# Mutating a nanobody against a MOSC domain-containing protein

The starting nanobody sits across strands and loops of its target, a MOSC domain-containing protein.

Target: MRKAEVTTIHDLRSTFPRAGRLNWIGLREGRRLPVLSVPEAEAHPLVGLLGDHGKTAPPRLTALSGEAGEVATPAHAPAIPGGPGRRQVTLIQAEHLPVIAALAGLGSVAPELLRRNLLVSGIPLLALKDRRFQIGEVVLEGTGECHPCSRMEETLGPGGYNAVRGHGGLTARVIRGGRLRVGDPVTVWEEER

Starting nanobody: QVQLVESGGGSVQAGGSLRLSCAASGYTSSIRIMGWFRQAPGKEREGVAALLLTRGIAYYADSVKGRFTVSLDNAKNTVYLQMNSLKPEDTALYYCAADPKLPGRRRSSLEDLYWGQGTQVTVSA

Folding the sequences together gives this model.
């Protein structure tokens, strides 16, 4: 006979209710432009999501007027996750959109307004912090809570920043690139043999 | 085969500038994306900047935006990283990486990239 297993907090934190689903993909093609809804995107470990927050590289250095490495500094730009690093991709819990709307006194909140990349339902995103998870063929690693930026007050009205706080989703980095498609399952990832 | 050789590292005081070079050789026509990573002692290797060669689009980590610029010299198959306004926290071993476009390959992983040997950047307070 086997002894009864003791359920620990570690065991609880490792147990997920169901696979999630990727409901929507958003890309930011340029600074301060609206988020573009797309049916699919490419994730890449060097970049994050191709087409998100990229900018044109300068011409050859010998053709540049006078100054290799000179960079125009924007007058005012918030830090927005994207590109290389540990915060390459942002995810938002679909179940949190009605909560944010209710707290902000709005009828609804579209995912474009929150400036997140991936809308995910079914799997609790914050439980994926410090864990690897798979969306279709892509593997991501949760790296932290995605906090609201100061522009949420402009986007959602007075109290909008606080309406998103605690419901802002998850930041992630790309471990294995590939195609993301709306409708893809979202599961906790185990390394392949 | 693709080989990557970094150069241009060195020591500089905070506020200074350095330019790193990554010369690619071998089967370079297959390279789609080139990028820069860095690793400080005791830390994970982290992405710094990347260049999608086919479209000339550059991507930067939040910690270096506005200070670092990546560029390409096609004639020399060389990618540069111009680092301005350097801070002590930029001290690290800097690596060049390349993702070749191989027939039939649909996925990309860090383990599958070509890597250079690294070049040390030290920024003193």
């Amino acid at each position: 006979m086997r002894k009864a297993e003791v359920t620990t907090i570690h065991d609880l934190r490792s147990t997920f209710p169901r696979a999630g689903r990727l409901n929507w993909i958003g890309l930011r093609e340029g600074r301060r432009l609206p988020v573009l809804s797309v049916p699919e995107a490419e994730a890449h470990p060097l970049v994050g999501l191709l087409g998100d927050h990229g900018k044109t590289a300068p011409p050859r250095l010998t053709a540049l007027s006078g100054e290799a490495g000179e960079v125009a500094t924007p007058a005012h730009a918030p830090a927005i996750p994207g590109g290389p690093g540990r915060r390459q991709v942002t995810l938002i819990q679909a179940e949190h959109l009605p909560v944010i709307a209710a707290l902000a006194g709005l009828g609804s909140v579209a995912p474009e307004l929150l400036r997140r990349n991936l809308l995910v339902s079914g799997i609790p995103l914050l439980a994926l912090k410090d864990r690897r998870f798979q969306i279709g063929e892509v593997v991501l690693e949760g790296t932290g809570e995605c906090h609201p930026c100061s522009r949420m007050e402009e986007t959602l009205g007075p109290g909008g920043y606080n309406a998103v706080r605690g419901h802002g989703g998850l930041t992630a980095r790309v471990i294995r690139g590939g195609r993301l498609r709306v409708g893809d399952p979202v599961t906790v990832w185990e390394e392949e043999r | 085969q693709v080989q990557l050789v970094e150069s241009g590292g060195g020591s500089v005081q905070a506020g200074g500038s350095l330019r790193l070079s990554c010369a690619a050789s071998g089967y370079t026509s297959s390279i789609r994306i080139m990028g820069w990573f860095r690793q400080a002692p005791g830390k994970e290797r982290e992405g710094v900047a990347a260049l999608l060669l086919t479209r000339g689009i550059a991507y930067y980590a939040d910690s270096v935006k506005g200070r670092f610029t990546v560029s390409l010299d096609n004639a020399k198959n060389t990618v540069y990283l111009q680092m301005n306004s350097l801070k002590p926290e930029d001290t690290a071993l800097y690596y060049c990486a390349a993702d070749p476009k191989l027939p039939g390959r649909r996925r990309s992983s860090l383990e599958d990239l070509y890597w250079g040997q690294g070049t040390q950047v030290t920024v003193s307070a």

All structures, and all verdicts on whether a mutation helps or harms binding, are computed rather than measured. Numbering is sequential along each chain, and residues belong to the nanobody unless marked as the target's.

I33, F37, A50 and L113 surround target L46. CDR2 lies along the target loop around G54, while CDR3 reaches target H44, P45, R176 and G177. Salt bridges join R32 to target E42, and E44 to target R86 and R173.

## R32Y and L110D

R32 in CDR1 pairs with target E42, and L110 in CDR3 rests against target P45. What do tyrosine and aspartate do in their places?

Result: The mutant scores below the starting design, with no reliable pose. Losing the salt bridge or putting charge against proline could be responsible.

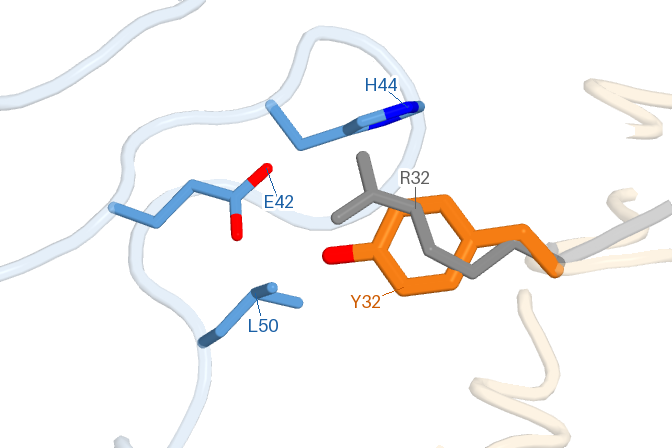
R32Y near target E42, H44 and L50, with the old side chain gray, the new one orange and target residues blue. In every panel, a dashed line is a polar contact in that particular model; the text follows the consensus of the predictions, so the two can differ.

## I57D and S109T

I57 in CDR2 leans on target G54, while S109 in CDR3 grazes target P45, I175 and R176. How do aspartate and threonine compare?

Result: They score about level with the running best and are not kept. In a shifted pose, T109 meets target R176 while D57 makes only glancing contacts, perhaps an even trade.

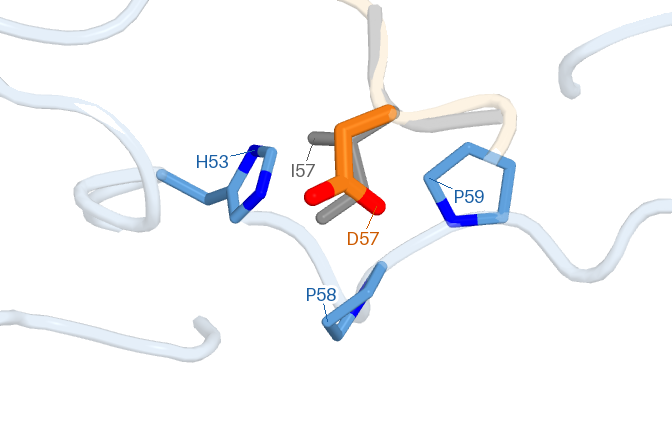
I57D beside target H53, P58 and P59.

## G56V and Y59F

In CDR2, G56 shares a backbone hydrogen bond with target A57. Y59 contacts target V47, G54, G83 and P84 and hydrogen-bonds to the target's G51 backbone. What if they become valine and phenylalanine?

Result: This pair falls below the running best and cannot be placed confidently. Valine may restrict the backbone, and phenylalanine lacks the hydrogen-bonding hydroxyl.

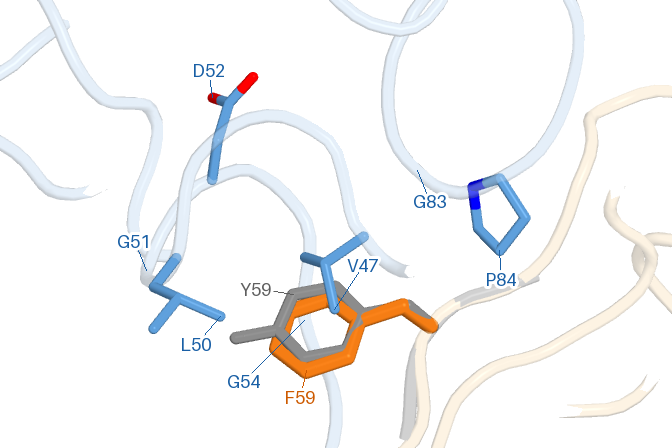
Y59F among target V47, G51 and P84.

## G35D and Y59R

G35 in CDR1 brushes target L46, and Y59 lies between target loops. How do charged replacements fare?

Result: Far below the running best, with no dependable pose. Aspartate beside a leucine and arginine in place of a packed ring both probably suit this largely nonpolar surface poorly.

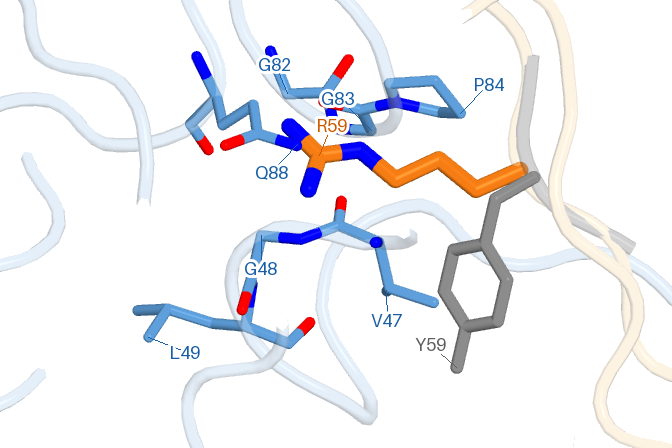
Y59R near target V47, G83 and P84.

## Y59F and L110N

Y59 bonds to target G51, and L110 covers target P45. What follows from removing the hydroxyl and making the leucine an asparagine?

Result: The mutant scores far below the running best. Its pose is uncertain, but it may lose a hydrogen bond and a hydrophobic contact together.

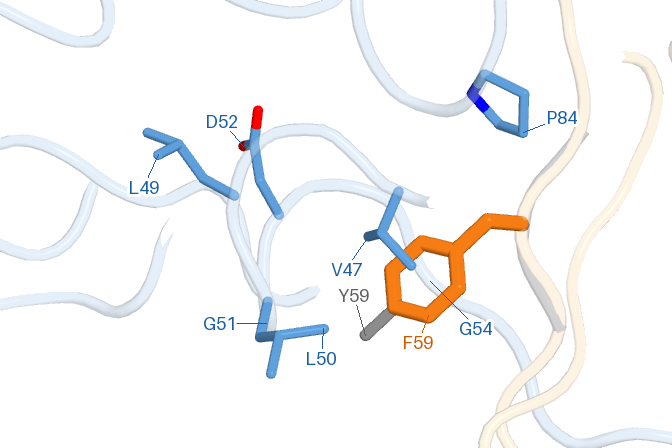
Y59F with target V47, G51 and G54.

## I57A and S109N

I57 touches target G54, and S109 skims target R176. What happens with a smaller alanine and a larger asparagine?

Result: The score is about unchanged, and the running best stays. A57 has no stable contact, but the shifted pose may compensate: N109 meets target R176, and Y60, K65 and S71 reach target T73, I80 and E70, respectively.

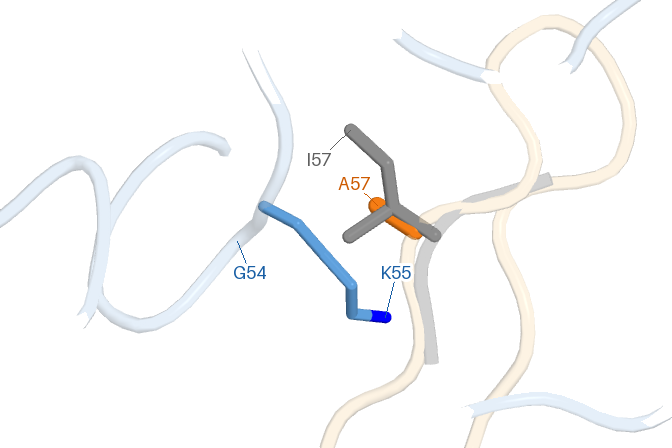
I57A beside target G54 and K55.

## Y59R and L113M

Y59 sits against target V47 and P84, and L113 in CDR3 against target L46. How do flexible arginine and methionine perform there?

Result: They land far below the running best, without a trustworthy pose. Packing may suffer at either site.

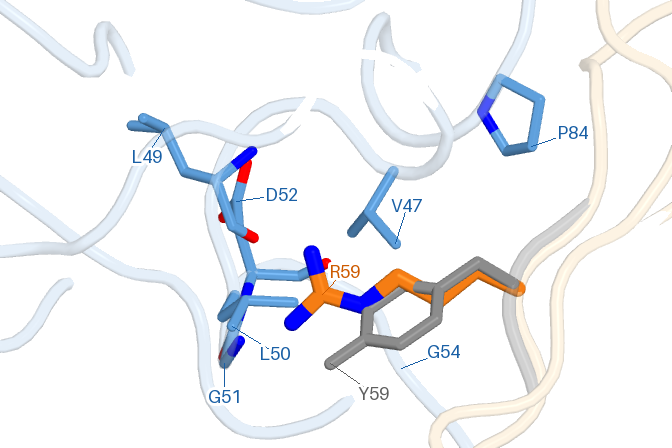
Y59R among target V47, G51 and P84.

## Y59R and R107Q

R107 in CDR3 lies against target R176, a like charge. What if it becomes neutral glutamine while arginine replaces the Y59 ring beside target V47?

Result: The combination scores below the running best, its pose unresolved. Any relief from repulsion seems insufficient to offset losing the tyrosine.

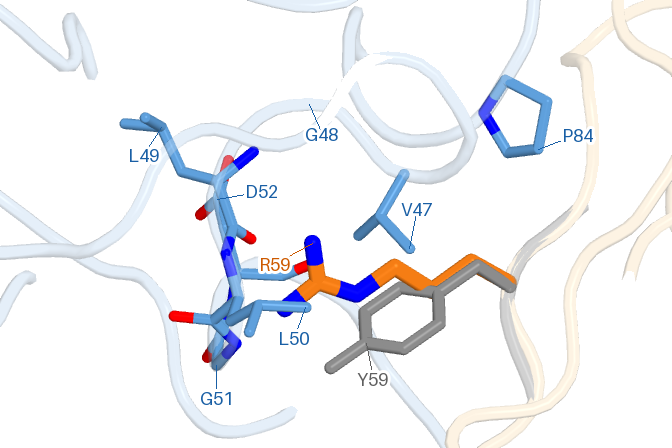
Y59R near target V47, L50 and P84.

## S109T and L110F

S109 lightly touches target R176, and L110 rests on target P45. What does enlarging both, to threonine and phenylalanine, do?

Result: The score drops below the running best, and no clear pose emerges. S109T was tolerated alongside I57D, so the bulky ring is the likelier cause.

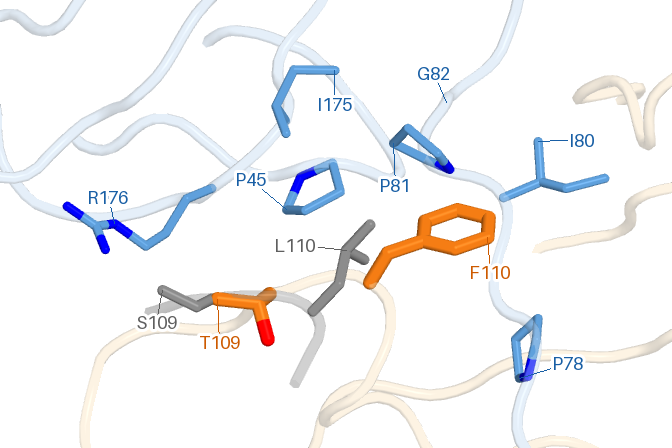
L110F and S109T with target P45, I175 and R176.

## Y59V and L110F

Y59 spans target V47, G51 and P84, while L110 meets target P45. What comes of shrinking the first to valine and enlarging the second to phenylalanine?

Result: This mutant finishes far below the running best, with no reliable placement. L110F cost less alongside S109T, suggesting that valine cannot match tyrosine's reach.

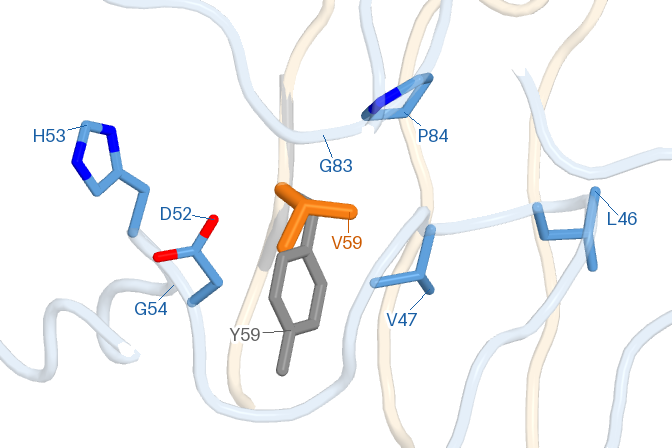
Y59V among target V47, G54 and P84.

## S108V and S109T

S108 in CDR3 shares a backbone hydrogen bond with target G177, and S109 grazes target R176. How do branched valine and threonine fare?

Result: The pair scores above the running best and is carried forward. The pose shifts, with V108 keeping the bond and contacting target P45, and T109 lying against target R176. Their added carbon plausibly fills space the serines leave open.

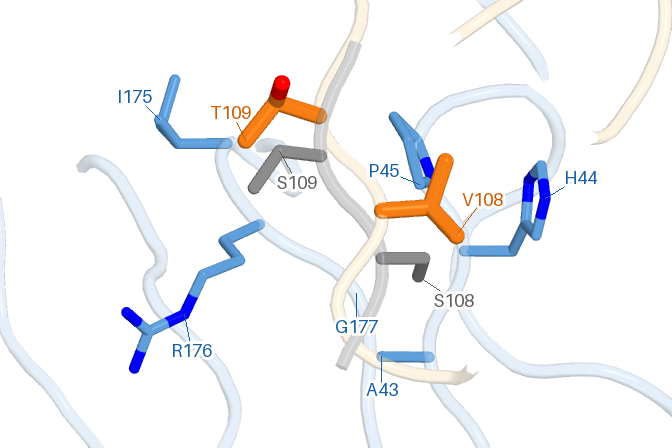
S108V and S109T beside target P45, R176 and G177.

## L102E and R107Y

L102 in CDR3 has no stable target contact. R107 now pairs with target E137 but still adjoins positive target R176. What do glutamate and tyrosine change?

Result: Together they score above the running best, and both are kept. In the adjusted pose, Y107 rests on target R176, R106 takes over the salt bridge, and V108 nestles against target G177. E102 finds no steady partner. Reduced repulsion is a plausible reason, though neither mutation is tested alone.

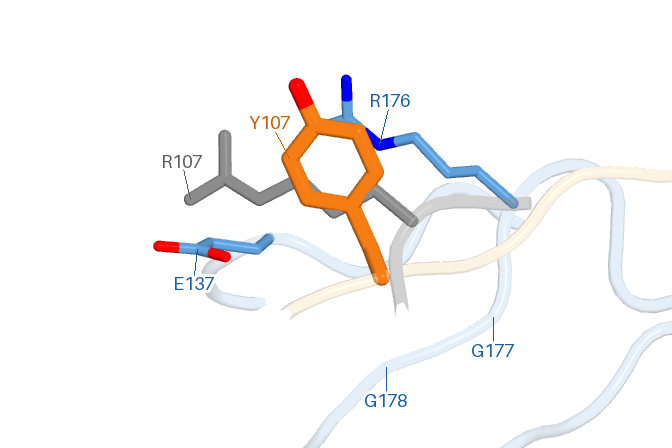
R107Y near target E137 and R176.

## A50L and V108L

A50 in CDR2 touches target L46, and V108 fits against target G177. What happens with leucine at both?

Result: The score falls far below the running best, and the pose is uncertain. Either site may lack room for the larger side chain.

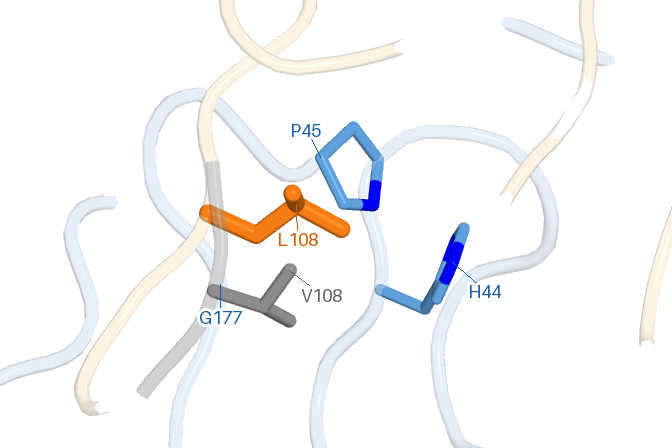
V108L with target H44, P45 and G177.

## I33L and A58Y

I33 in CDR1 contacts target H44, L46, V47 and L50. A58 in CDR2 bonds to target K55, backbone to backbone. How do leucine and tyrosine compare?

Result: Roughly level with the running best, so neither is kept. As the pose shifts, L33 retains all but target L50, and K65 loses a hydrogen bond to target I80. Y58 exchanges its backbone bond for contact with target A57 and P58, which may balance the losses.

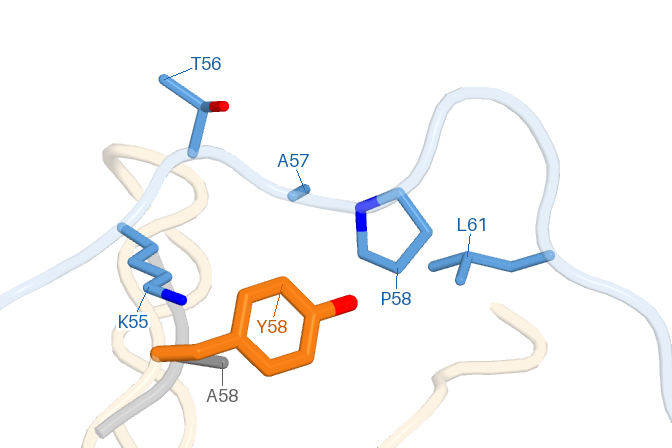
A58Y beside target K55, A57 and P58.

## R55E and T109P

R55 in CDR2 brushes target G51, and T109 leans on target R176. What do a charge reversal and a proline bring?

Result: The mutant scores below the running best. E55 has no stable contact, P109 only skims target I175 and R176, and the shifted pose brings R106 near positive target R181. V108 also loses its packing against target G177, so a loosened CDR3 may explain the drop.

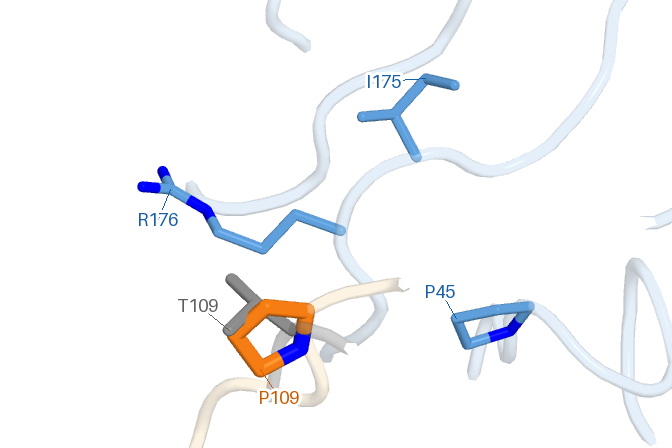
T109P near target P45, I175 and R176.

## A97Y and V108I

A97 in CDR3 just reaches target L46, and V108 sits against target G177. What is the effect of larger tyrosine and isoleucine?

Result: They score far below the running best. Y97 meets target L46, and I108 contacts target H44, P45 and G177. However, A50 leaves target L46, and Y59 leaves target G83 and P84. The added bulk seems to displace existing contacts.

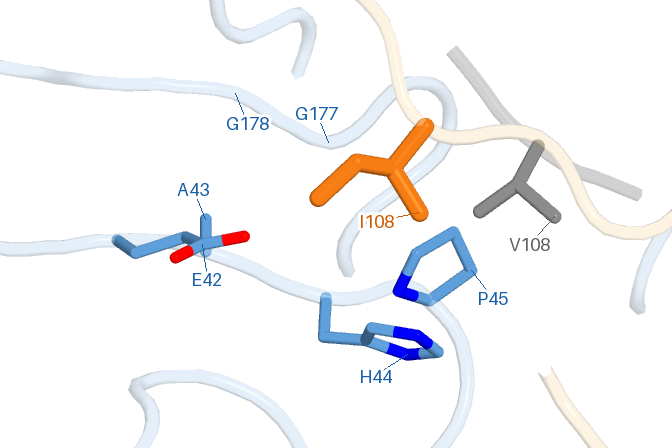
V108I among target H44, P45 and G177.

## I57D and A58Q

I57 now only grazes target G54 and K55, while A58 bonds to the target's K55 backbone. How do polar aspartate and glutamine fare?

Result: The mutant scores above the running best and replaces it. Both new residues merely brush target H53, the backbone bond disappears, and Y59 shifts to trade target G83 for L50. These contacts do not clearly explain the gain.

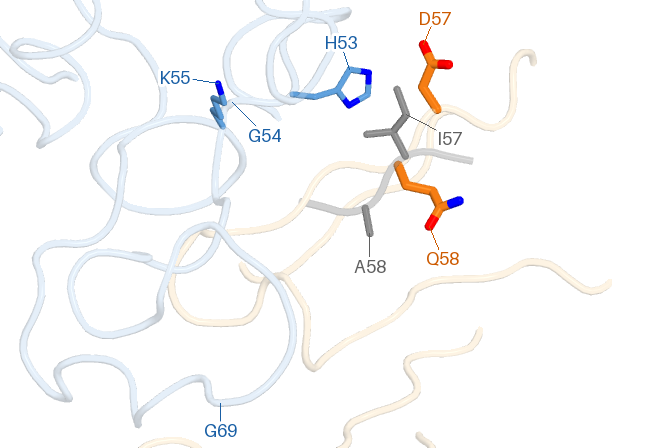
A58Q and I57D beside target H53, G54 and K55.

## The design with I57D, A58Q, L102E, R107Y, S108V and S109T

The overall best scores far above the start, with moderate confidence in its predicted interface.

Final nanobody: QVQLVESGGGSVQAGGSLRLSCAASGYTSSIRIMGWFRQAPGKEREGVAALLLTRGDQYYADSVKGRFTVSLDNAKNTVYLQMNSLKPEDTALYYCAADPKEPGRRYVTLEDLYWGQGTQVTVSA

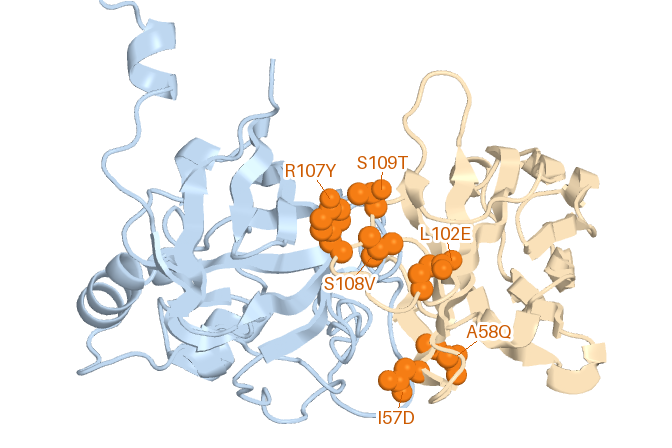
The final complex, with the target pale blue, the nanobody pale orange and mutated side chains as orange spheres.

## What this target wants

The predictions favor a nonpolar cradle for target L46, made of I33, F37, a small A50 and L113, with leucine at 110 over target P45. They also favor tyrosine at 59, offering both a ring and a hydroxyl. Every mutant replacing it scores lower, although each carries a second mutation.

Along target R176 and G177, the preferred side chains are uncharged: tyrosine at 107, valine at 108 and threonine at 109. Around them, R32, E44 and R106 supply modelled salt bridges, and D99 hydrogen-bonds to target H44. Positions 57 and 58 accept varied chemistry, with the polar pair favored.

Judging from paired mutations, the changes to avoid are extra bulk at 50 or 97, leucine or isoleucine at 108, proline at 109, polar or aromatic residues at 110, and charge beside target L46.